Editing a minibinder against a TerD domain-containing protein

The target is a TerD domain-containing protein: MFTTLRDENGAALDYVTMALGWDPVRPGRWFGAPGKDIDLNASALLFAGDQIADVVYHEQLSSRDGAVRHLGDSTTGEGKGDNEIITVDLTRLSPEITAAVFIVTCYTGQTFEQIENAFCRLIDSVSGIELARFDLSAGGSHTGLVMCKVYRSDGVWQFESIGETMRAEHPAEAVPLVREFLATRI

The starting binder is: QRRRDRDDDEEFREIFRELFPRIMNAKNREERRRLLKQLRPLIDRYDNRRARRFYRILMRIYAQ

Here is the predicted structure of the unmutated complex.
């Protein structure tokens, strides 16, 4: 199922935001309890057809065309609400870019079941309306999620929720799986 | 290592930005291995933990 990226008046959305949030390490009940810092990362993989053209992630905070920007920098989940944010200016994406795939990876290697209150969501940046939301705590013994695909077809931007869990701690590990969601022709 | 200079970080980021799509888009294992061989000396030169993690991840993908 896909959804056209339009506001309530039918106008095309110009900006979307991927947001990722989680809580810091769980409080131990006694000294020595496991409570390592948890570093979830939001990433955007930018594709021209089935070819990766660019990546926005913790080591590369903006796309070449400047249309996709990583604005969050939390490494511990400290702070309330959204801890990492990626913004996309859909009007500025280079013409060859046909899709942006958003993913979550746990850089520190915890599985989602070990992380409290972890979530990611897609938002209309202007209205603040949440377009999609994923509860990562239901992700079981996995370290990554392919969240959704924002793509254009006949010049119209759409999104498709994916919600596929994976074992990935770095966006490079996600590329083979992400391609499976792009290789389908129809 | 006592790092100080953002010039090293910037040069690494530029190299990484160029090589990452090429490695990920490689047509076959032989081409990807050739690109990874070009990357190894740069990883050794910069002695950068992020670069080492990236290289380790790519080697893990080949082992899969």
């Amino acid at each position: 199922m896909f959804t056209t990226l339009r506001d309530e008046n039918g106008a095309a959305l110009d900006y979307v935001t991927m947001a990722l949030g989680w809580d810091p390490v769980r409080p131990g009940r006694w000294f020595g309890a496991p409570g390592k810092d948890i570093d979830l990362n939001a990433s955007a993989l930018l594709f021209a057809g089935d070819q990766i053209a660019d990546v926005v992630y913790h080591e590369q905070l903006s796309s070449r065309d400047g249309a996709v920007r990583h604005l969050g920098d939390s490494t511990t989940g400290e702070g309330k609400g959204d801890n990492e944010i990626i913004t996309v200016d859909l009007t500025r994406l280079s013409p060859e870019i046909t899709a942006a795939v958003f993913i979550v990876t746990c850089y520190t290697g915890q599985t989602f079941e070990q992380i409290e209150n972890a979530f990611c969501r897609l938002i209309d940046s202007v209205s603040g309306i949440e377009l999609a939301r994923f509860d990562l705590s239901a992700g079981g013994s996995h370290t990554g999620l392919v969240m959704c695909k924002v793509y254009r077809s006949d010049g119209v931007w759409q999104f498709e929720s994916i919600g596929e869990t994976m074992r990935a701690e770095h966006p490079a590990e996600a590329v083979p799986l992400v391609r499976e969601f792009l290789a389908t022709r129809i | 290592q006592r790092r100080r200079d953002r010039d090293d970080d910037e040069e690494f980021r530029e190299i990484f930005r160029e090589l990452f799509p090429r490695i990920m888009n490689a047509k076959n294992r032989e081409e990807r291995r050739r690109l990874l061989k070009q990357l190894r000396p740069l990883i050794d030169r910069y002695d950068n933990r992020r670069a080492r993690r990236f290289y380790r991840i790519l080697m893990r993908i080949y082992a899969q």

All structures and outcomes here are computed predictions, not laboratory measurements.

F54W enlarges the binder's Phe54, which rests on target His170 and Ala172 from helix 3. Which is predicted to bind more tightly, the mutant or the starting binder? Neither; they look equivalent, so the starting binder remains the parent sequence. Tryptophan keeps His170 but loses Ala172, suggesting that the larger ring adds nothing useful.

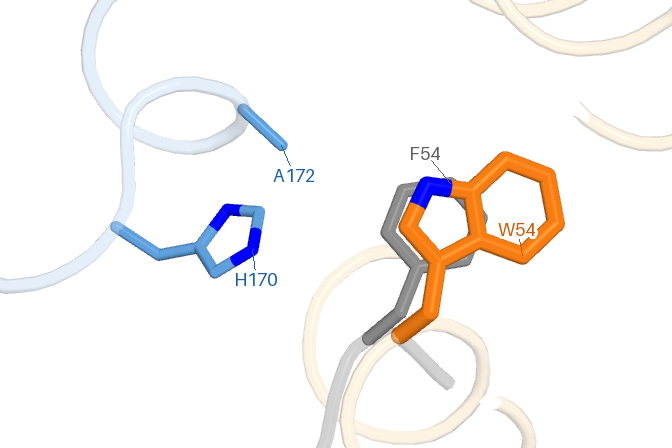
F54W beside target His170 and Ala172, with the old side chain gray, the new one orange and target residues blue. Throughout, dashed lines are the polar contacts of just the one model drawn; some don't hold up in repeat predictions, and the text doesn't count them.

R53I replaces the binder's Arg53 in helix 3, which lies against target Tyr107, hydrogen-bonds to its backbone and forms a salt bridge with Glu169. Would this mutant outcompete the parent sequence? No, it is predicted to lose. Isoleucine makes no steady target contact, probably because its short, branched side chain cannot reach.

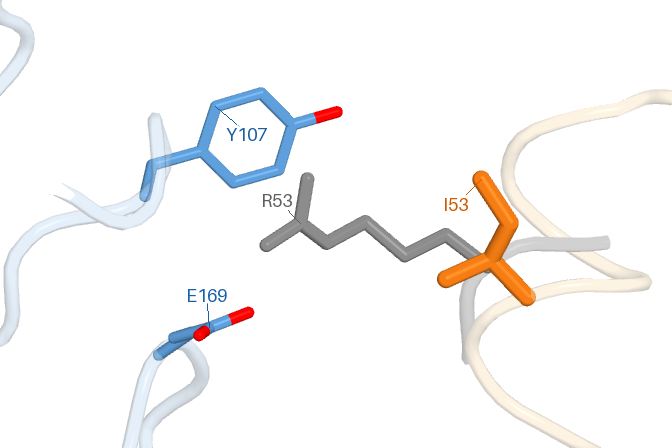
R53I near target Tyr107 and Glu169.

R53H puts a ring in place of that same link to target Tyr107 and Glu169. How does it change engagement? Predicted engagement stays about level, and arginine is retained. Histidine gives up the salt bridge and hydrogen bond but still leans on Tyr107, so a flat group against this tyrosine may be enough.

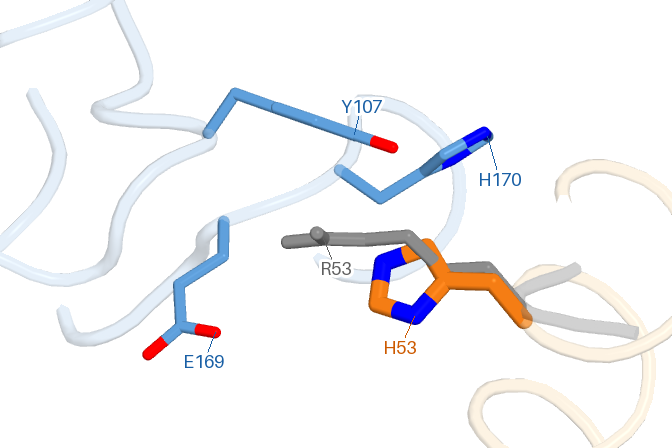
R53H near target Tyr107, Glu169 and His170.

P21L changes the binder's Pro21 in helix 1, which only grazes target Ile52 and Ala53. Would binding suffer? No, predicted binding improves, and this mutant becomes the parent sequence. Leucine settles along the target strand at Ile52, Ala53 and Asp54. Binder Phe20 also gains target Tyr57, and binder Glu14 pairs with target Arg64. Leucine likely covers the strand better, and removing proline may steady the helix.

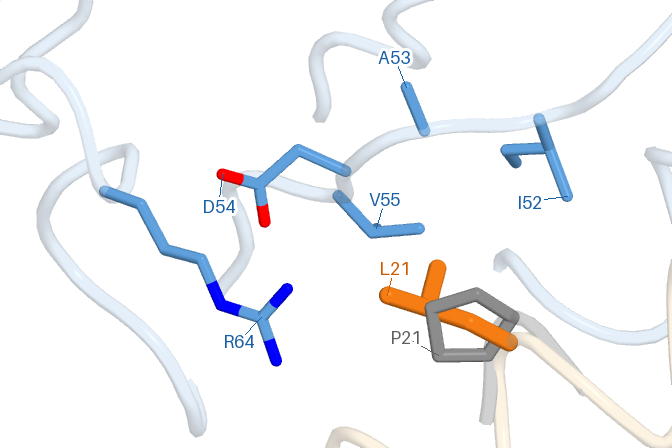
P21L beside target Ile52, Ala53 and Asp54.

E14Q and L21H together alter the binder's salt bridge to target Arg64 and its contact with that strand. Which should bind more tightly, mutant or parent sequence? The parent sequence, by prediction. Glutamine finds no steady partner, and histidine touches only target Asp54. Losing either the charge pair or the nonpolar contact could be responsible.

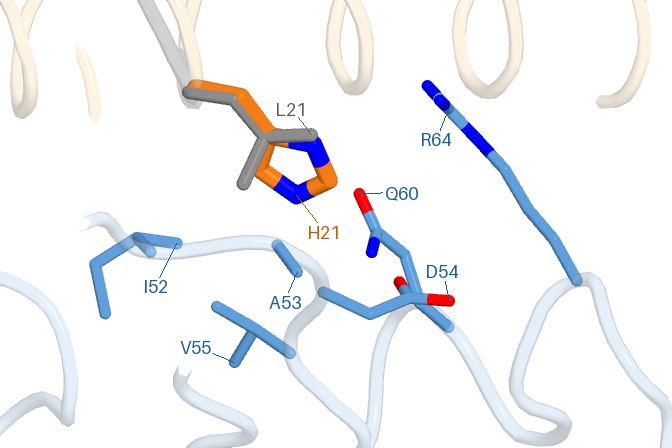
L21H beside target Ile52, Ala53 and Asp54.

R53K keeps a positive charge where the binder's Arg53 meets target Tyr107 and Glu169. Would this mutant win out over the parent sequence? No, it is expected to lose. Lysine makes the same kinds of contact with both residues, so the contacts do not explain the drop.

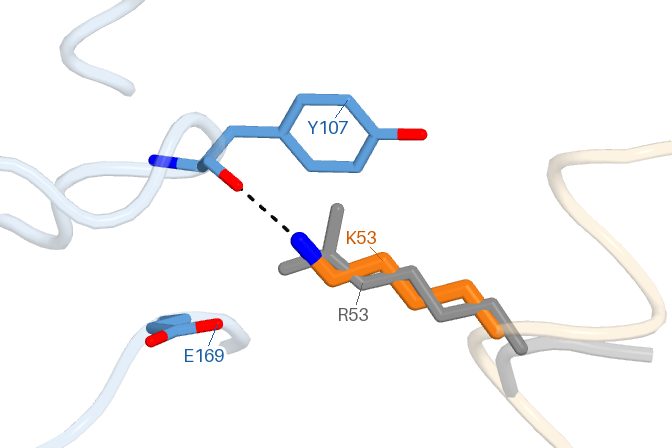
R53K near target Tyr107 and Glu169.

R17D reverses the charge of the binder's Arg17 in helix 1, which forms a salt bridge with target Asp54 and lies against Gln60 and the likewise positive Arg64. What happens to engagement? It weakens sharply in the model. Aspartate only brushes Gln60 and Arg64, and binder Glu14, Phe20 and Leu21 each lose a contact. A short acid probably cannot partner Asp54 and may be repelled by it.

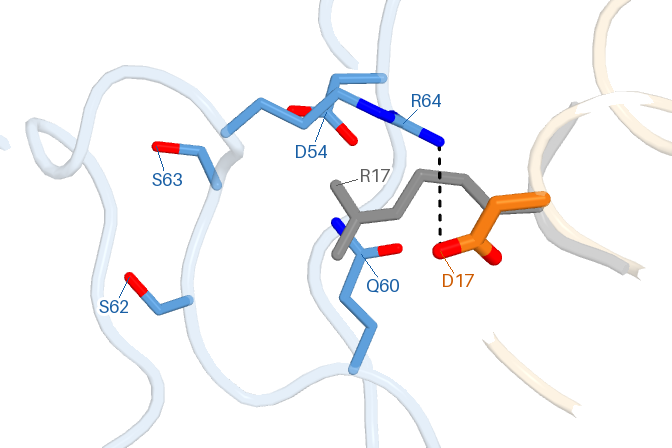
R17D among target Asp54, Gln60 and Arg64.

R17A and R53V shorten the binder arginines that reach target Asp54 and Tyr107, respectively. Would binding suffer? Yes, predicted binding falls greatly. Alanine just skims target Gln60, and valine has no steady contact. Stripping anchors from both helices is the likely cause, though neither edit's share can be separated.

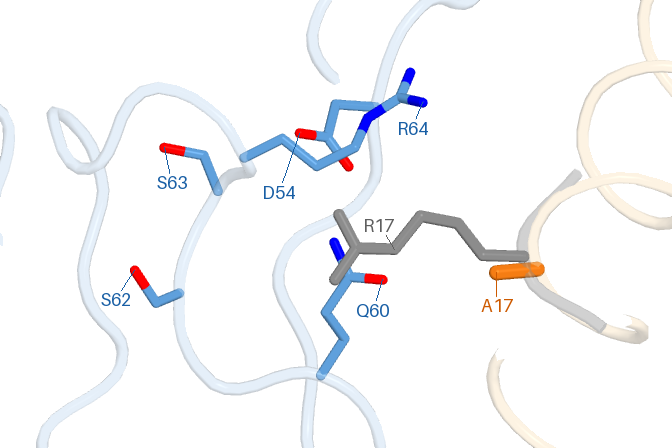
R17A among target Asp54, Gln60 and Arg64.

L21S puts a small polar residue where the binder's Leu21 covers target Ile52, Ala53 and Asp54. Which version is predicted to hold on more tightly? The parent sequence, by a wide margin. Serine scarcely reaches the strand, and binder Phe20 loses target Tyr57. Leucine's advantage therefore seems to involve nonpolar bulk, beyond simply removing proline.

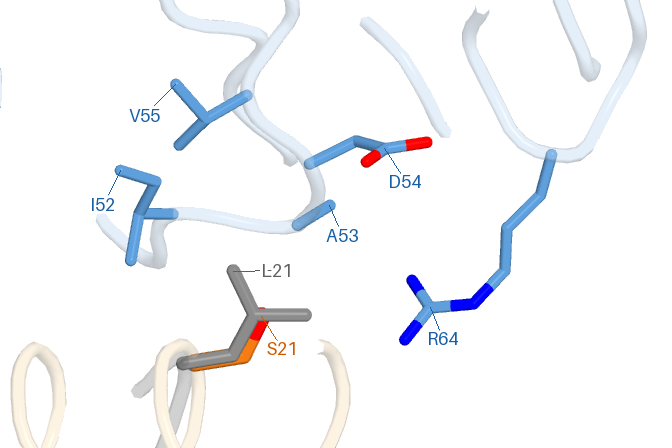
L21S beside target Ile52, Ala53 and Asp54.

L58F enlarges the binder's Leu58 in helix 3, which has only glancing contact with target Ala172. Would this mutant outcompete the parent sequence? No, the prediction puts it behind. Phenylalanine does press against Ala172, but binder Arg53 loses its salt bridge to target Glu169, and binder Phe20 loses target Tyr57. The ring may shift how the binder sits.

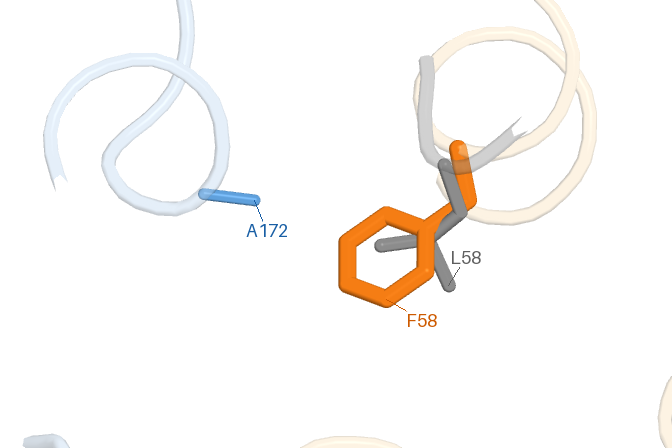
L58F next to target Ala172.

E18H and R53Q replace binder residues that form salt bridges with target Arg64 and Glu169, respectively. How does engagement respond? It is predicted to weaken. Histidine makes no steady contact from helix 1, while glutamine touches and hydrogen-bonds to target Tyr107. Both salt bridges are gone, but either edit could account for the decline.

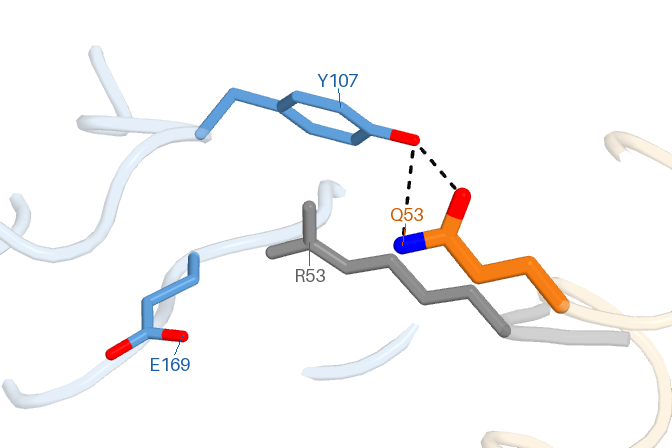
R53Q near target Tyr107 and Glu169.

D5T changes a binder loop residue with no steady target contact, while R17H replaces the arginine touching target Asp54, Gln60 and Arg64. Would the pair harm binding? No, computed binding improves, and both edits join the parent sequence. Histidine hydrogen-bonds to target Asp54 and nestles against Val55 and Gln60, although binder Glu14 loses its salt bridge. Keeping a bond to Asp54 while easing repulsion from Arg64 may help. Threonine still has no partner, but its contribution cannot be excluded.

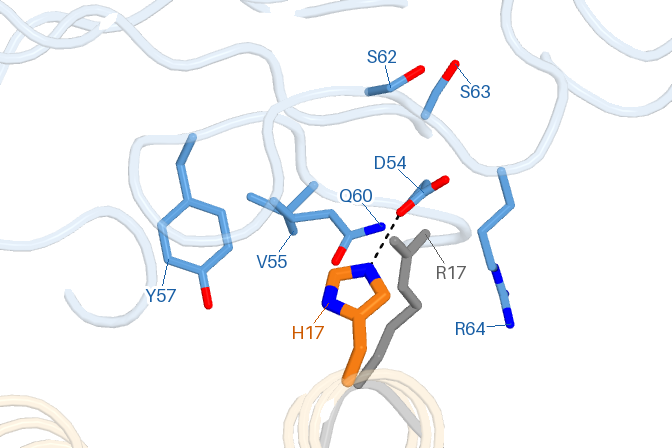
R17H among target Asp54, Val55, Gln60 and Arg64.

I61V trims the binder's Ile61, which rests on target Glu173 from helix 3. Which is expected to bind more tightly, mutant or parent sequence? The mutant, so I61V is carried forward. Valine touches the same residue, and the contacts offer no clear reason for the gain.

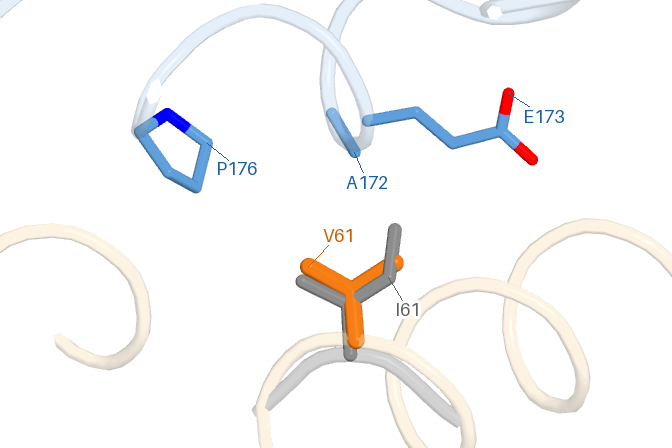
I61V beside target Ala172, Glu173 and Pro176.

L21F enlarges the binder leucine lying on target Ile52, Ala53 and Asp54, and R50D reverses a helix 3 charge paired with target Glu59. Would this mutant beat the parent sequence? No, it is predicted to lose. Phenylalanine trades target Ala53 for Val55 and Arg64, and binder His17 loses its bond to target Asp54. Aspartate hydrogen-bonds to target Tyr107 but sits near the negative Glu59. Crowding, repulsion or both may be at work.

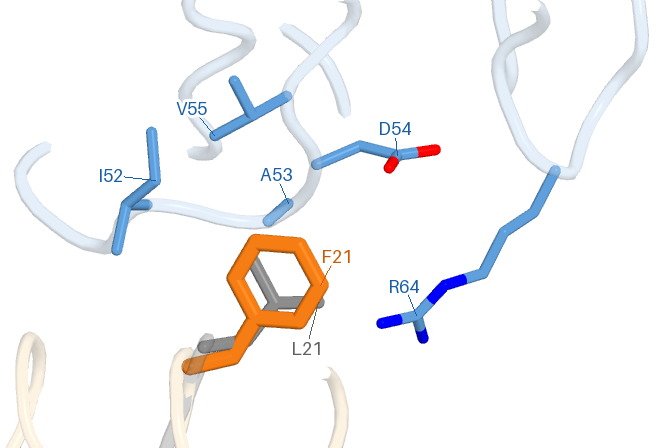
L21F beside target Ile52, Asp54, Val55 and Arg64.

E18D shortens the binder's Glu18, the salt-bridge partner of target Arg64. How does this affect engagement? Modelled engagement is about the same, and glutamate stays in the parent sequence. Aspartate keeps the bridge, suggesting that charge matters more than length here.

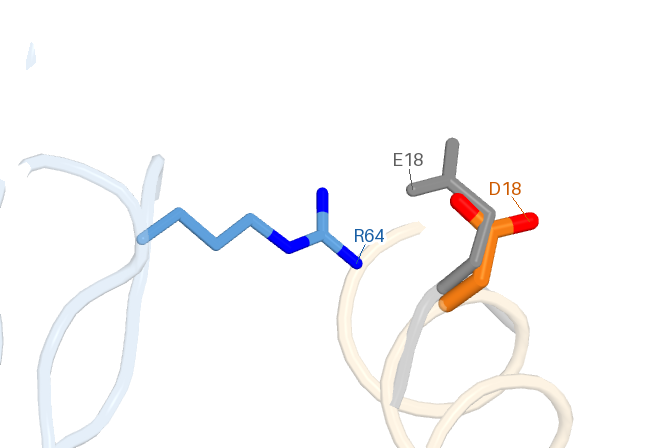
E18D next to target Arg64.

R53Q, now on its own, removes the charge from the binder's link to target Tyr107 and Glu169. Would binding suffer? Yes, it is predicted to. Glutamine hardly meets Tyr107 and has no salt bridge, while binder Phe20 loses target Val55. Unlike histidine, glutamine seems unable to stand in for arginine against the tyrosine.

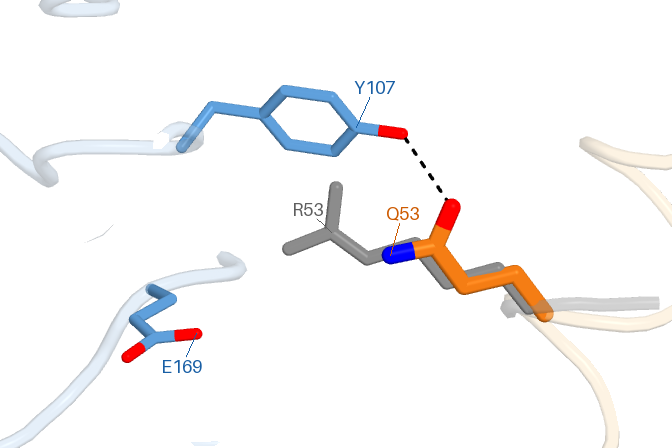
R53Q beside target Tyr107 and Glu169.

The best design overall carries D5T, R17H, P21L and I61V, and is predicted to bind far better than the starting binder, with a confidently modelled interface: QRRRTRDDDEEFREIFHELFLRIMNAKNREERRRLLKQLRPLIDRYDNRRARRFYRILMRVYAQ

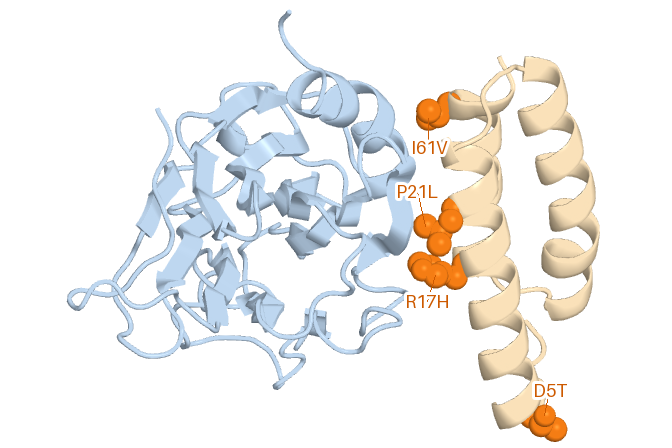
The final complex, with the target pale blue, the binder pale orange and side chains that differ from the start as orange spheres.

What does this target want from a binder? On helix 1, the predictions favor a medium-sized nonpolar side chain, leucine, at position 21 over the target's Ile52 to Asp54 strand. They also favor a partner for target Asp54 at position 17, with histidine in the best design, and either acid at 18 for target Arg64. Binder Phe20, Met24 and Asn25 complete this patch, though they are never varied.

On helix 3, the predictions favor arginine at 53 against target Tyr107, with histidine comparable, and valine over isoleucine at 61. Phenylalanine or tryptophan serves at 54, and the best design keeps its Arg50 paired with target Glu59. The predictions argue most strongly against aspartate at binder position 17 and serine at 21, and also against phenylalanine at 58 and isoleucine, lysine or glutamine at 53.